Mutations in a minibinder against a Massilia lipoprotein

The target was a CC0125/CC1285 family lipoprotein from Massilia.

Target sequence: MHNLTASRRLALMSILAATLTACSTAYQDGRSSSLLKNPRGGYDEEKGPGGLIKVRYVGNREILMYQVQHYALYRCAEIAQREGSPYFALYQTLADALQDRRADTVRPTTLLGIPHAEVYIQLHPAAGPGLLSTARRLSDLKPIVFKDPT

Starting binder sequence: VLRRLLSSPRLRRVIRRAERMVASDDGSFSESDLEEVMRVVAQVMLEEAERHHHHHHHHHHHEVEEEVREMARRLARQFRALYRRRQ

Co-folded model of the target and the binder:
Amino acid sequence: MHNLTASRRLALMSILAATLTACSTAYQDGRSSSLLKNPRGGYDEEKGPGGLIKVRYVGNREILMYQVQHYALYRCAEIAQREGSPYFALYQTLADALQDRRADTVRPTTLLGIPHAEVYIQLHPAAGPGLLSTARRLSDLKPIVFKDPT
Amino acid sequence: VLRRLLSSPRLRRVIRRAERMVASDDGSFSESDLEEVMRVVAQVMLEEAERHHHHHHHHHHHEVEEEVREMARRLARQFRALYRRRQ
Repeated sequence: MHNLTASRRLALMSILAATLTACSTAYQDGRSSSLLKNPRGGYDEEKGPGGLIKVRYVGNREILMYQVQHYALYRCAEIAQREGSPYFALYQTLADALQDRRADTVRPTTLLGIPHAEVYIQLHPAAGPGLLSTARRLSDLKPIVFKDPT
Repeated sequence: VLRRLLSSPRLRRVIRRAERMVASDDGSFSESDLEEVMRVVAQVMLEEAERHHHHHHHHHHHEVEEEVREMARRLARQFRALYRRRQ
């Protein structure tokens, strides 16, 4: 028997009402993904609500905001390509995804002075308004992400 | 306020998308995801309730917040019930 914690729900309701006045960052937890195996820094991917894919890129003291922007966007396109999806929608936040407010690029933020991005994508099989082309993003961003002196 | 919220196409779309996210559980939707969804829905409710008000009456924002909180609480119960059925 699972006694649902009604007090937790009531606490959630109180927090929900208070969030309209408290614009605090609750970035914290778990973002320091230990996995990262990207030549430019650490990225992470997990399932998001409703079939969205959450894409994170956490920089470090040597990674600049514009680099995180490009790395995260490239990673989104890599994921879409892996899934065989020629297009995808990009959302800056869950709020944007809930409202289907599509973005044309990743806009990073900072957490305790460290650049990072956390965005959502939704895979699409066909072109449409505000969708990004997987192939075009990969092509445009690859030279930027993998700057090779040779 | 209530009538404006009930007739808002934007809010209705957001609620419908939220319902679909909660209902389409593929094993990765957590209680913290539900909390985030509920927070976002409440935020949109407030934005729509105040969309047509001029900000020259700031004390009206308090009254609107009270109504939004009550509606958000009711909707939250519906989303939690839907979430439990998925479990």

All structures and binding outcomes here came from computational predictions, and none was measured.

1. The first candidate changed valine 14 to methionine, arginine 17 to lysine, serine 28 to glutamine and arginine 39 to asparagine. Val14 had rested against target Gln99, and Ser28 against target Lys47. Arg17 had hydrogen-bonded to the target's Ala97 backbone and touched its Leu98 and Asp100, while Arg39 had no stable contact. Computed binding went down sharply. No reliable pose emerged, so the loss could not be traced to any one mutation.

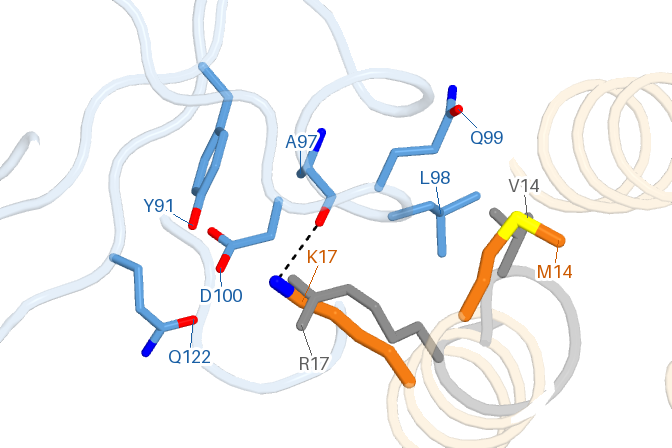
Arginine 17 to lysine and valine 14 to methionine near target Ala97, Leu98, Gln99 and Asp100, with old side chains gray, new ones orange and target residues blue. Here and below, any dashes link polar atoms that lie close in one sampled model; a bond that most other predictions lack is treated as absent in the text.

2. Next came methionine 21 to alanine, methionine 38 to alanine, arginine 73 to lysine and arginine 84 to asparagine. Only Met21 had consistently touched the target, at Pro49, Leu94 and Leu98. The set was computed to be unfavorable, and its placement was uncertain. Alanine may have been too short to cover that hydrophobic patch.

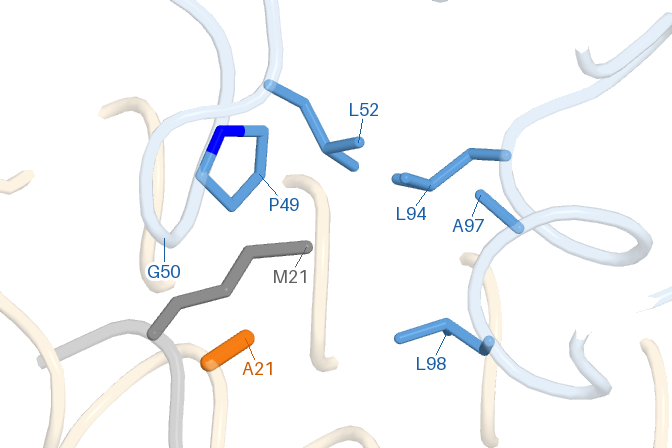
Methionine 21 to alanine beside target Pro49, Leu94 and Leu98.

3. This candidate combined glutamate 35 to aspartate, glutamate 36 to isoleucine, valine 40 to isoleucine and arginine 80 to tyrosine. Glu36 had lain against target Leu94, and Val40 against target Ala95 and Leu98; the other two had no regular contact. Computed binding fell a long way. Crowding against the target helix was one possibility, but there was no dependable structure to check.

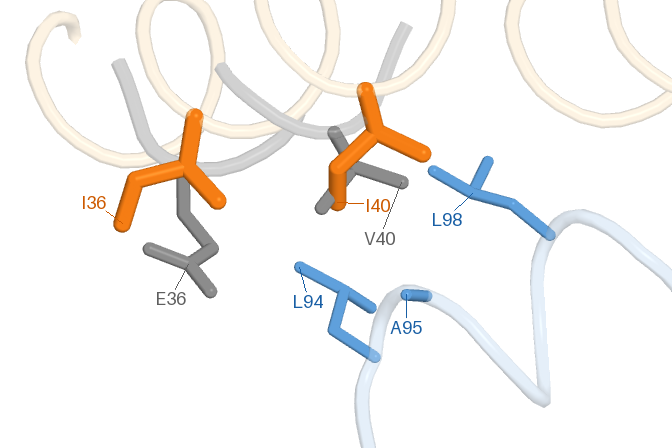
Valine 40 to isoleucine and glutamate 36 to isoleucine near target Leu94, Ala95 and Leu98.

4. Valine 44 to alanine was paired with alanine 72 to lysine. Val44 had packed against target Gln99, while Ala72 had no lasting contact. Computed binding went down, leaving no trustworthy pose. Trimming the valine may have loosened the fit around Gln99, although Lys72 could also have contributed.

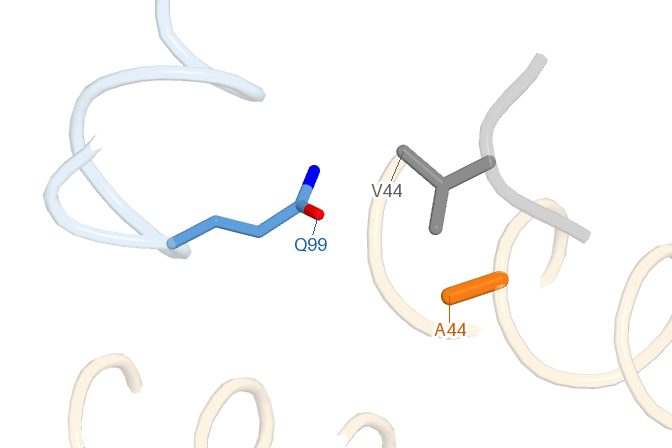
Valine 44 to alanine beside target Gln99.

5. The only mutation here was methionine 21 to tyrosine, where the binder's second helix met target Pro49, Leu94 and Leu98. Computed binding went up greatly. The pose shifted, and Tyr21 kept all three partners while adding target Gly50, Leu52 and Ala97. Its broad ring probably filled the space between the target's strands and helix better than a slender methionine could. Binder Arg17 also came near the like-charged target Arg102. This candidate became the parent sequence.

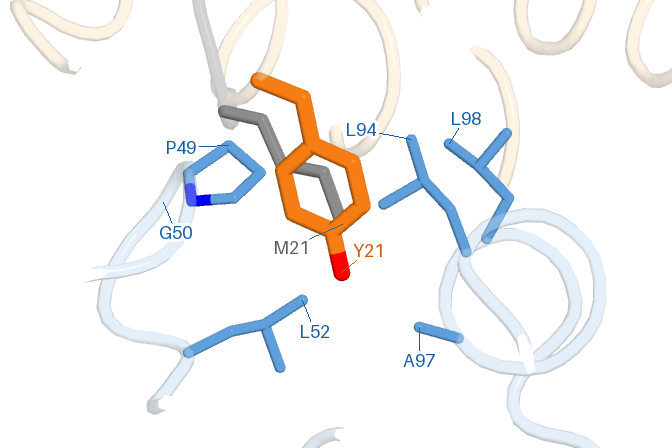
Methionine 21 to tyrosine among target Pro49, Gly50, Leu52, Leu94, Ala97 and Leu98.

6. The next set was arginine 10 to glutamate, aspartate 26 to phenylalanine, aspartate 33 to glycine and valine 37 to proline. Arg10 had sat near target Arg101, and Asp26 had grazed target Lys47, Gly48 and Pro49. Asp33 and Val37 had touched target Leu94 and Leu98, respectively. The combination was computed to be strongly unfavorable, with no credible pose. Glycine and proline tend to destabilize helices, so damage to the binder's third helix was a plausible cause.

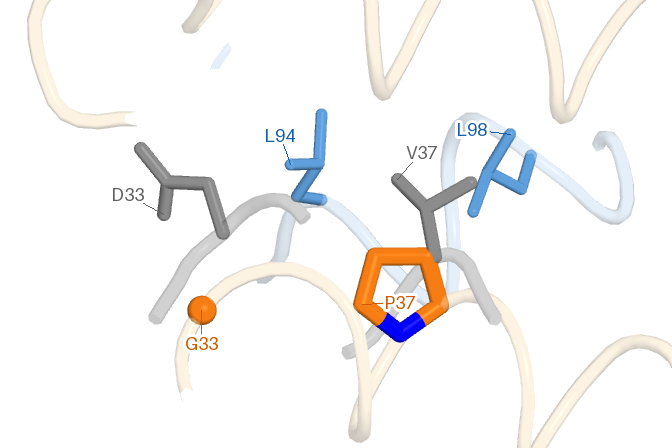
Valine 37 to proline and aspartate 33 to glycine near target Leu94 and Leu98, with the variant laid onto the earlier design's pose.

7. This candidate carried arginine 10 to lysine, arginine 20 to glutamate, serine 28 to alanine and valine 40 to alanine. On the target, Arg10 had been near Arg101, Arg20 had touched Gly50, Ser28 had brushed Glu46 and Lys47, and Val40 had covered Ala95, Leu98 and Gln99. Computed binding went down. Lys10 hydrogen-bonded to target Gln99, Ala28 touched target Lys47, and binder Glu36 gained contacts with target Leu94 and Tyr120. However, Glu20 lost hold of the target, Ala40 reached only its Leu94 and Ala95, and binder Arg17 lost a salt bridge to target Asp100. Those losses apparently outweighed the gains.

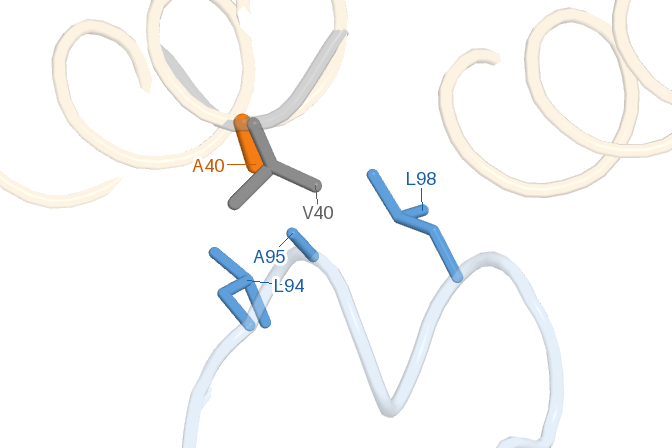
Valine 40 to alanine near target Leu94, Ala95 and Leu98, with the old binder laid onto the new pose.

8. Aspartate 25 to serine came with histidine 59 to valine. Asp25 had only skimmed target Lys47, and His59 had no steady partner. Computed binding went up. Neither new residue made a stable contact, but binder Ser24 gained a hydrogen bond to the backbone of target Gly50. The loop may have settled into a better position, though the two mutations were never separated. Both entered the parent sequence.

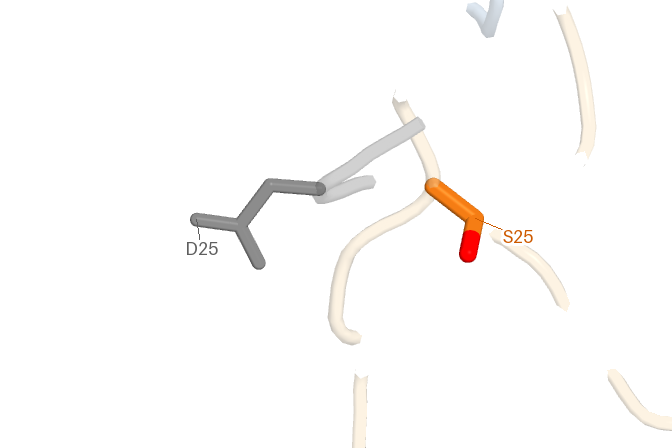
Aspartate 25 to serine, with no target residue close enough to be drawn.

9. Serine 28 to alanine was then tried alone. In this parent, Ser28 had hydrogen-bonded to the backbone of target Lys47. Computed binding was essentially unchanged. Ala28 bonded to that backbone through its own main chain, and binder Ser24 gained contact with target Pro49. The serine hydroxyl therefore seemed dispensable. The parent sequence stayed as it was.

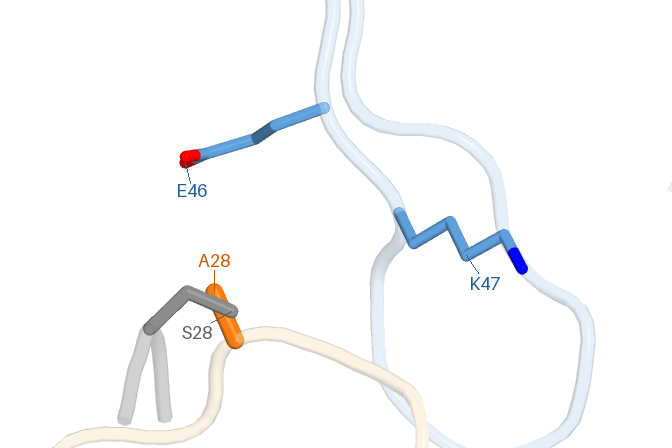
Serine 28 to alanine beside target Glu46 and Lys47.

10. Serine 28 to alanine returned alongside arginine 16 to alanine, valine 37 to threonine and leucine 46 to arginine. Ser28 had bonded to target Lys47 and Val37 had touched target Leu98, while the other two had no consistent contact. The set was computed to be favorable. Thr37 still met Leu98, Ala16 and Arg46 found no stable partner, and the loop contacts changed as in candidate 9. Since Ala28 alone had been neutral, the gain presumably involved the other mutations, but the contacts did not explain it. All four joined the parent sequence.

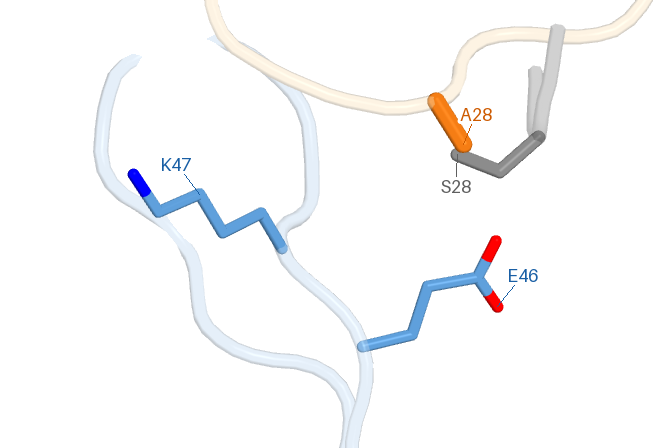
Serine 28 to alanine next to target Glu46 and Lys47.

11. The next mutations were tyrosine 21 to methionine, alanine 28 to glycine, phenylalanine 29 to tyrosine and alanine 49 to glycine. Tyr21 had spanned the patch from target Pro49 to Leu98, Ala28 had bonded to target Lys47, and Phe29 had rested on target Pro49; binder Ala49 had no regular contact. Computed binding dropped. Tyr29 kept its contact, but Met21 missed target Leu52, Gly28 lacked the backbone bond, and binder Arg17 lost its salt bridge. Given candidate 5, removing the ring at position 21 likely contributed.

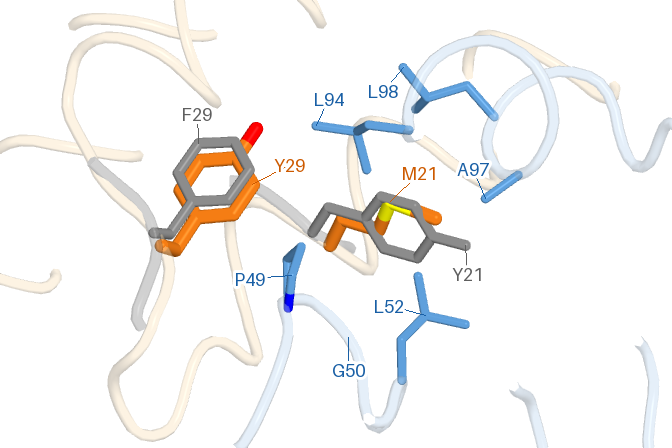
Tyrosine 21 to methionine and phenylalanine 29 to tyrosine near target Pro49, Leu52, Leu94 and Leu98.

12. Tyrosine 21 to leucine, on its own, replaced the ring that had touched target Pro49, Gly50, Leu52, Leu94, Ala97 and Leu98. It was computed to be highly unfavorable. Leu21 reached only Pro49, Gly50 and Leu98, and binder Ala28 lost its backbone bond to target Lys47, though it still lay against that strand. Hydrophobicity alone was evidently insufficient; the site seemed to need reach and breadth too.

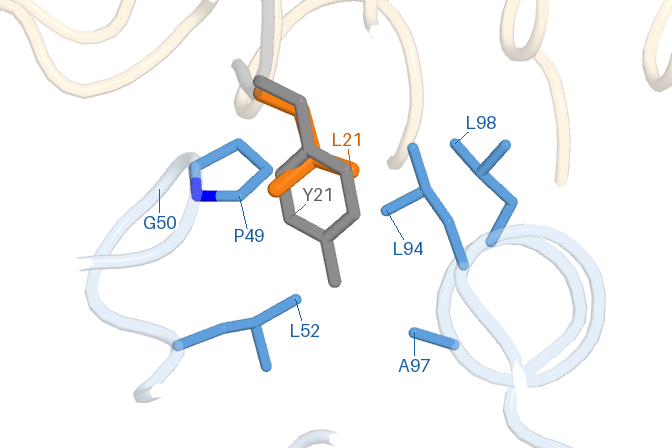
Tyrosine 21 to leucine among target Pro49, Gly50, Leu52, Leu94, Ala97 and Leu98.

13. This candidate joined serine 24 to aspartate, methionine 38 to isoleucine, alanine 49 to glycine and histidine 56 to glycine. Only Ser24 had steadily engaged the target, touching Pro49 and hydrogen-bonding to the Gly50 backbone. Computed binding stayed about level. Asp24 preserved both interactions and also packed against Gly50, suggesting that either small polar residue could serve. The parent sequence was retained.

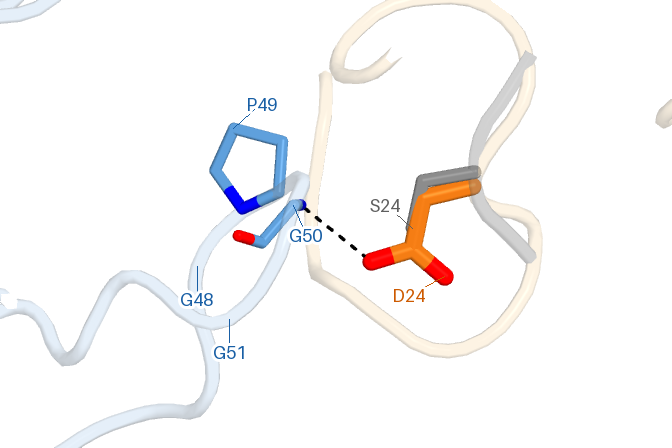
Serine 24 to aspartate beside target Gly48, Pro49, Gly50 and Gly51.

14. Valine 44 to histidine was a single mutation of a residue that had leaned on target Gln99. Computed binding went down steeply. His44 still touched Gln99, but binder Arg10 lost the hydrogen bond it made to that glutamine in the parent and moved away from target Arg101. The larger, more polar ring may have disturbed a close fit.

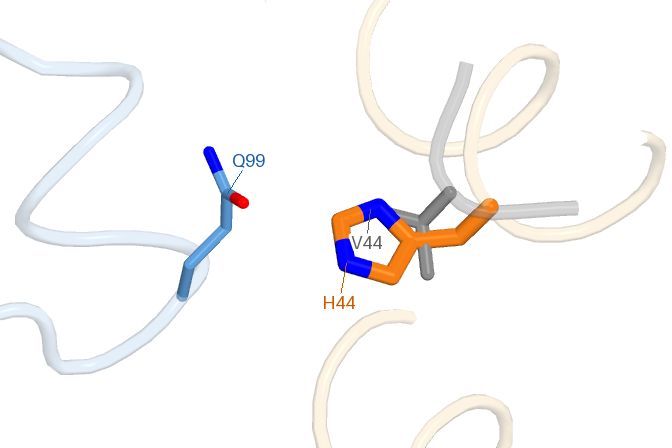
Valine 44 to histidine beside target Gln99.

15. Valine 14 to glutamine and valine 44 to leucine altered two residues that had both packed against target Gln99. The pair was computed to be very unfavorable. Leu44 kept its contact, but Gln14 only grazed target Leu98 and Gln99. Binder Arg10 again lost its hydrogen bond, and binder Arg17 gave up its salt bridge while gaining a hydrogen bond to target Gln122. Compact valines seemed to fit best here, although the effects of the two mutations could not be separated.

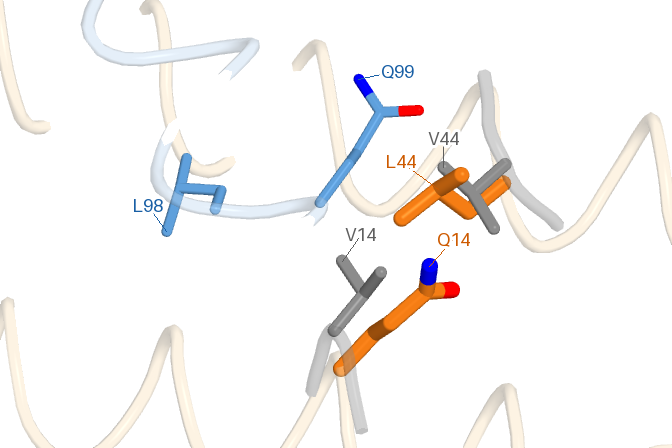
Valine 14 to glutamine and valine 44 to leucine near target Leu98 and Gln99.

16. Arginine 17 to glutamate reversed a charge. Arg17 had hydrogen-bonded to the target's Ala97 backbone, touched Leu98 and formed a salt bridge with Asp100, despite the nearby Arg102. Computed binding went down by a large margin. Glu17 kept only the Leu98 contact, while binder Tyr21 lost target Ala97 and binder Ser24 lost its bond to target Gly50. A carboxylate could not donate arginine's hydrogen bond and was probably repelled by Asp100.

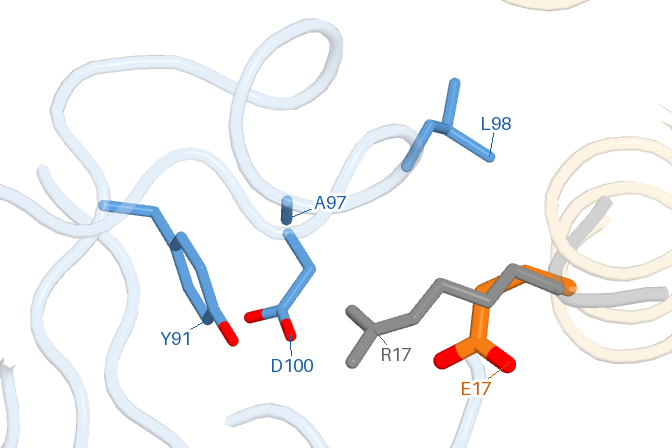
Arginine 17 to glutamate near target Tyr91, Ala97, Leu98 and Asp100.

17. Arginine 17 to alanine was combined with tyrosine 21 to methionine. Arg17 had engaged target Ala97, Leu98 and Asp100, and Tyr21 had bridged the target's strands and helix. The result was computed to be unfavorable. Ala17 touched only Leu98, Met21 missed target Gly50 and Leu52, and binder Ala28 lost its backbone bond. The drop was smaller than with Glu17, consistent with a neutral residue costing less than a reversed charge, though the second mutation blurred that comparison.

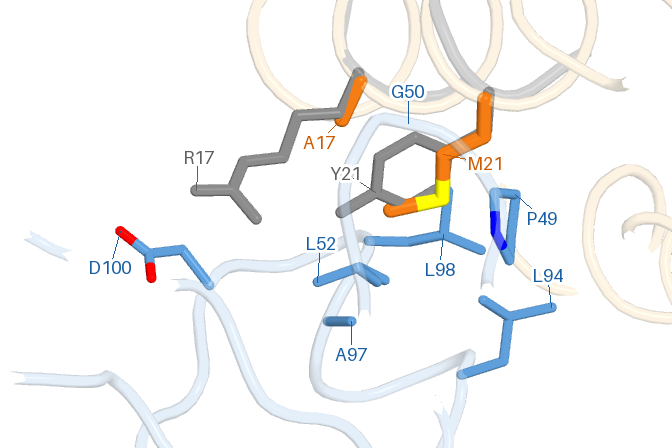
Tyrosine 21 to methionine and arginine 17 to alanine near target Pro49, Leu52, Leu94, Ala97, Leu98 and Asp100.

The best design overall was candidate 10, which also carried the mutations from candidates 5 and 8. Its computed binding was far above that of the starting binder, and its interface was predicted with confidence.

Final binder sequence: VLRRLLSSPRLRRVIARAERYVASSDGAFSESDLEETMRVVAQVMREEAERHHHHHHHVHHHEVEEEVREMARRLARQFRALYRRRQ

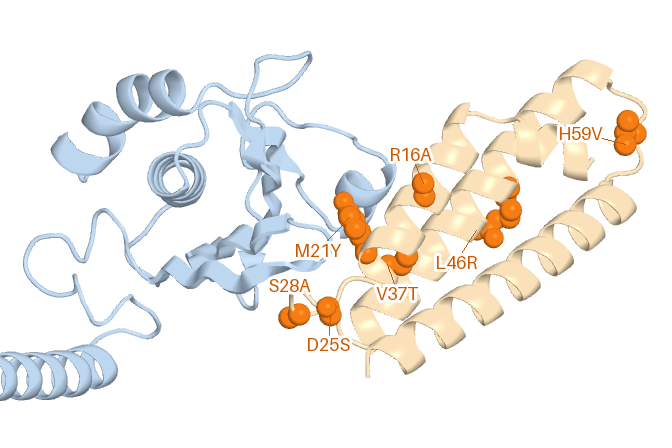
The final complex, with the target pale blue, the binder pale orange and side chains that differ from the start as orange spheres.

Above all, the predictions favored a large aromatic side chain at binder position 21, where tyrosine covered the target patch around Pro49, Leu52, Leu94 and Leu98. They also favored arginine at position 17, whose long, positive side chain reached both the target's Ala97 backbone and Asp100.

Along the target helix, the favored binder had compact valines at 14 and 44 against Gln99, with Arg10 hydrogen-bonding to it. Binder Val40 covered target Ala95, Leu98 and Gln99, binder Asp33 met target Leu94, and either valine or threonine at 37 met target Leu98. Several of these positions were changed only in groups, so their preferences were less certain. In the binder's loop, serine or aspartate at 24 bonded to target Gly50, serine or alanine at 28 bonded to target Lys47, and Phe29 rested on target Pro49.

The predictions argued against smaller aliphatic residues at 21, a negative charge at 17 and histidine at 44. More tentatively, they disfavored resizing the valines at 14, 40 and 44, or placing glycine and proline in the contacting stretch of the binder's third helix.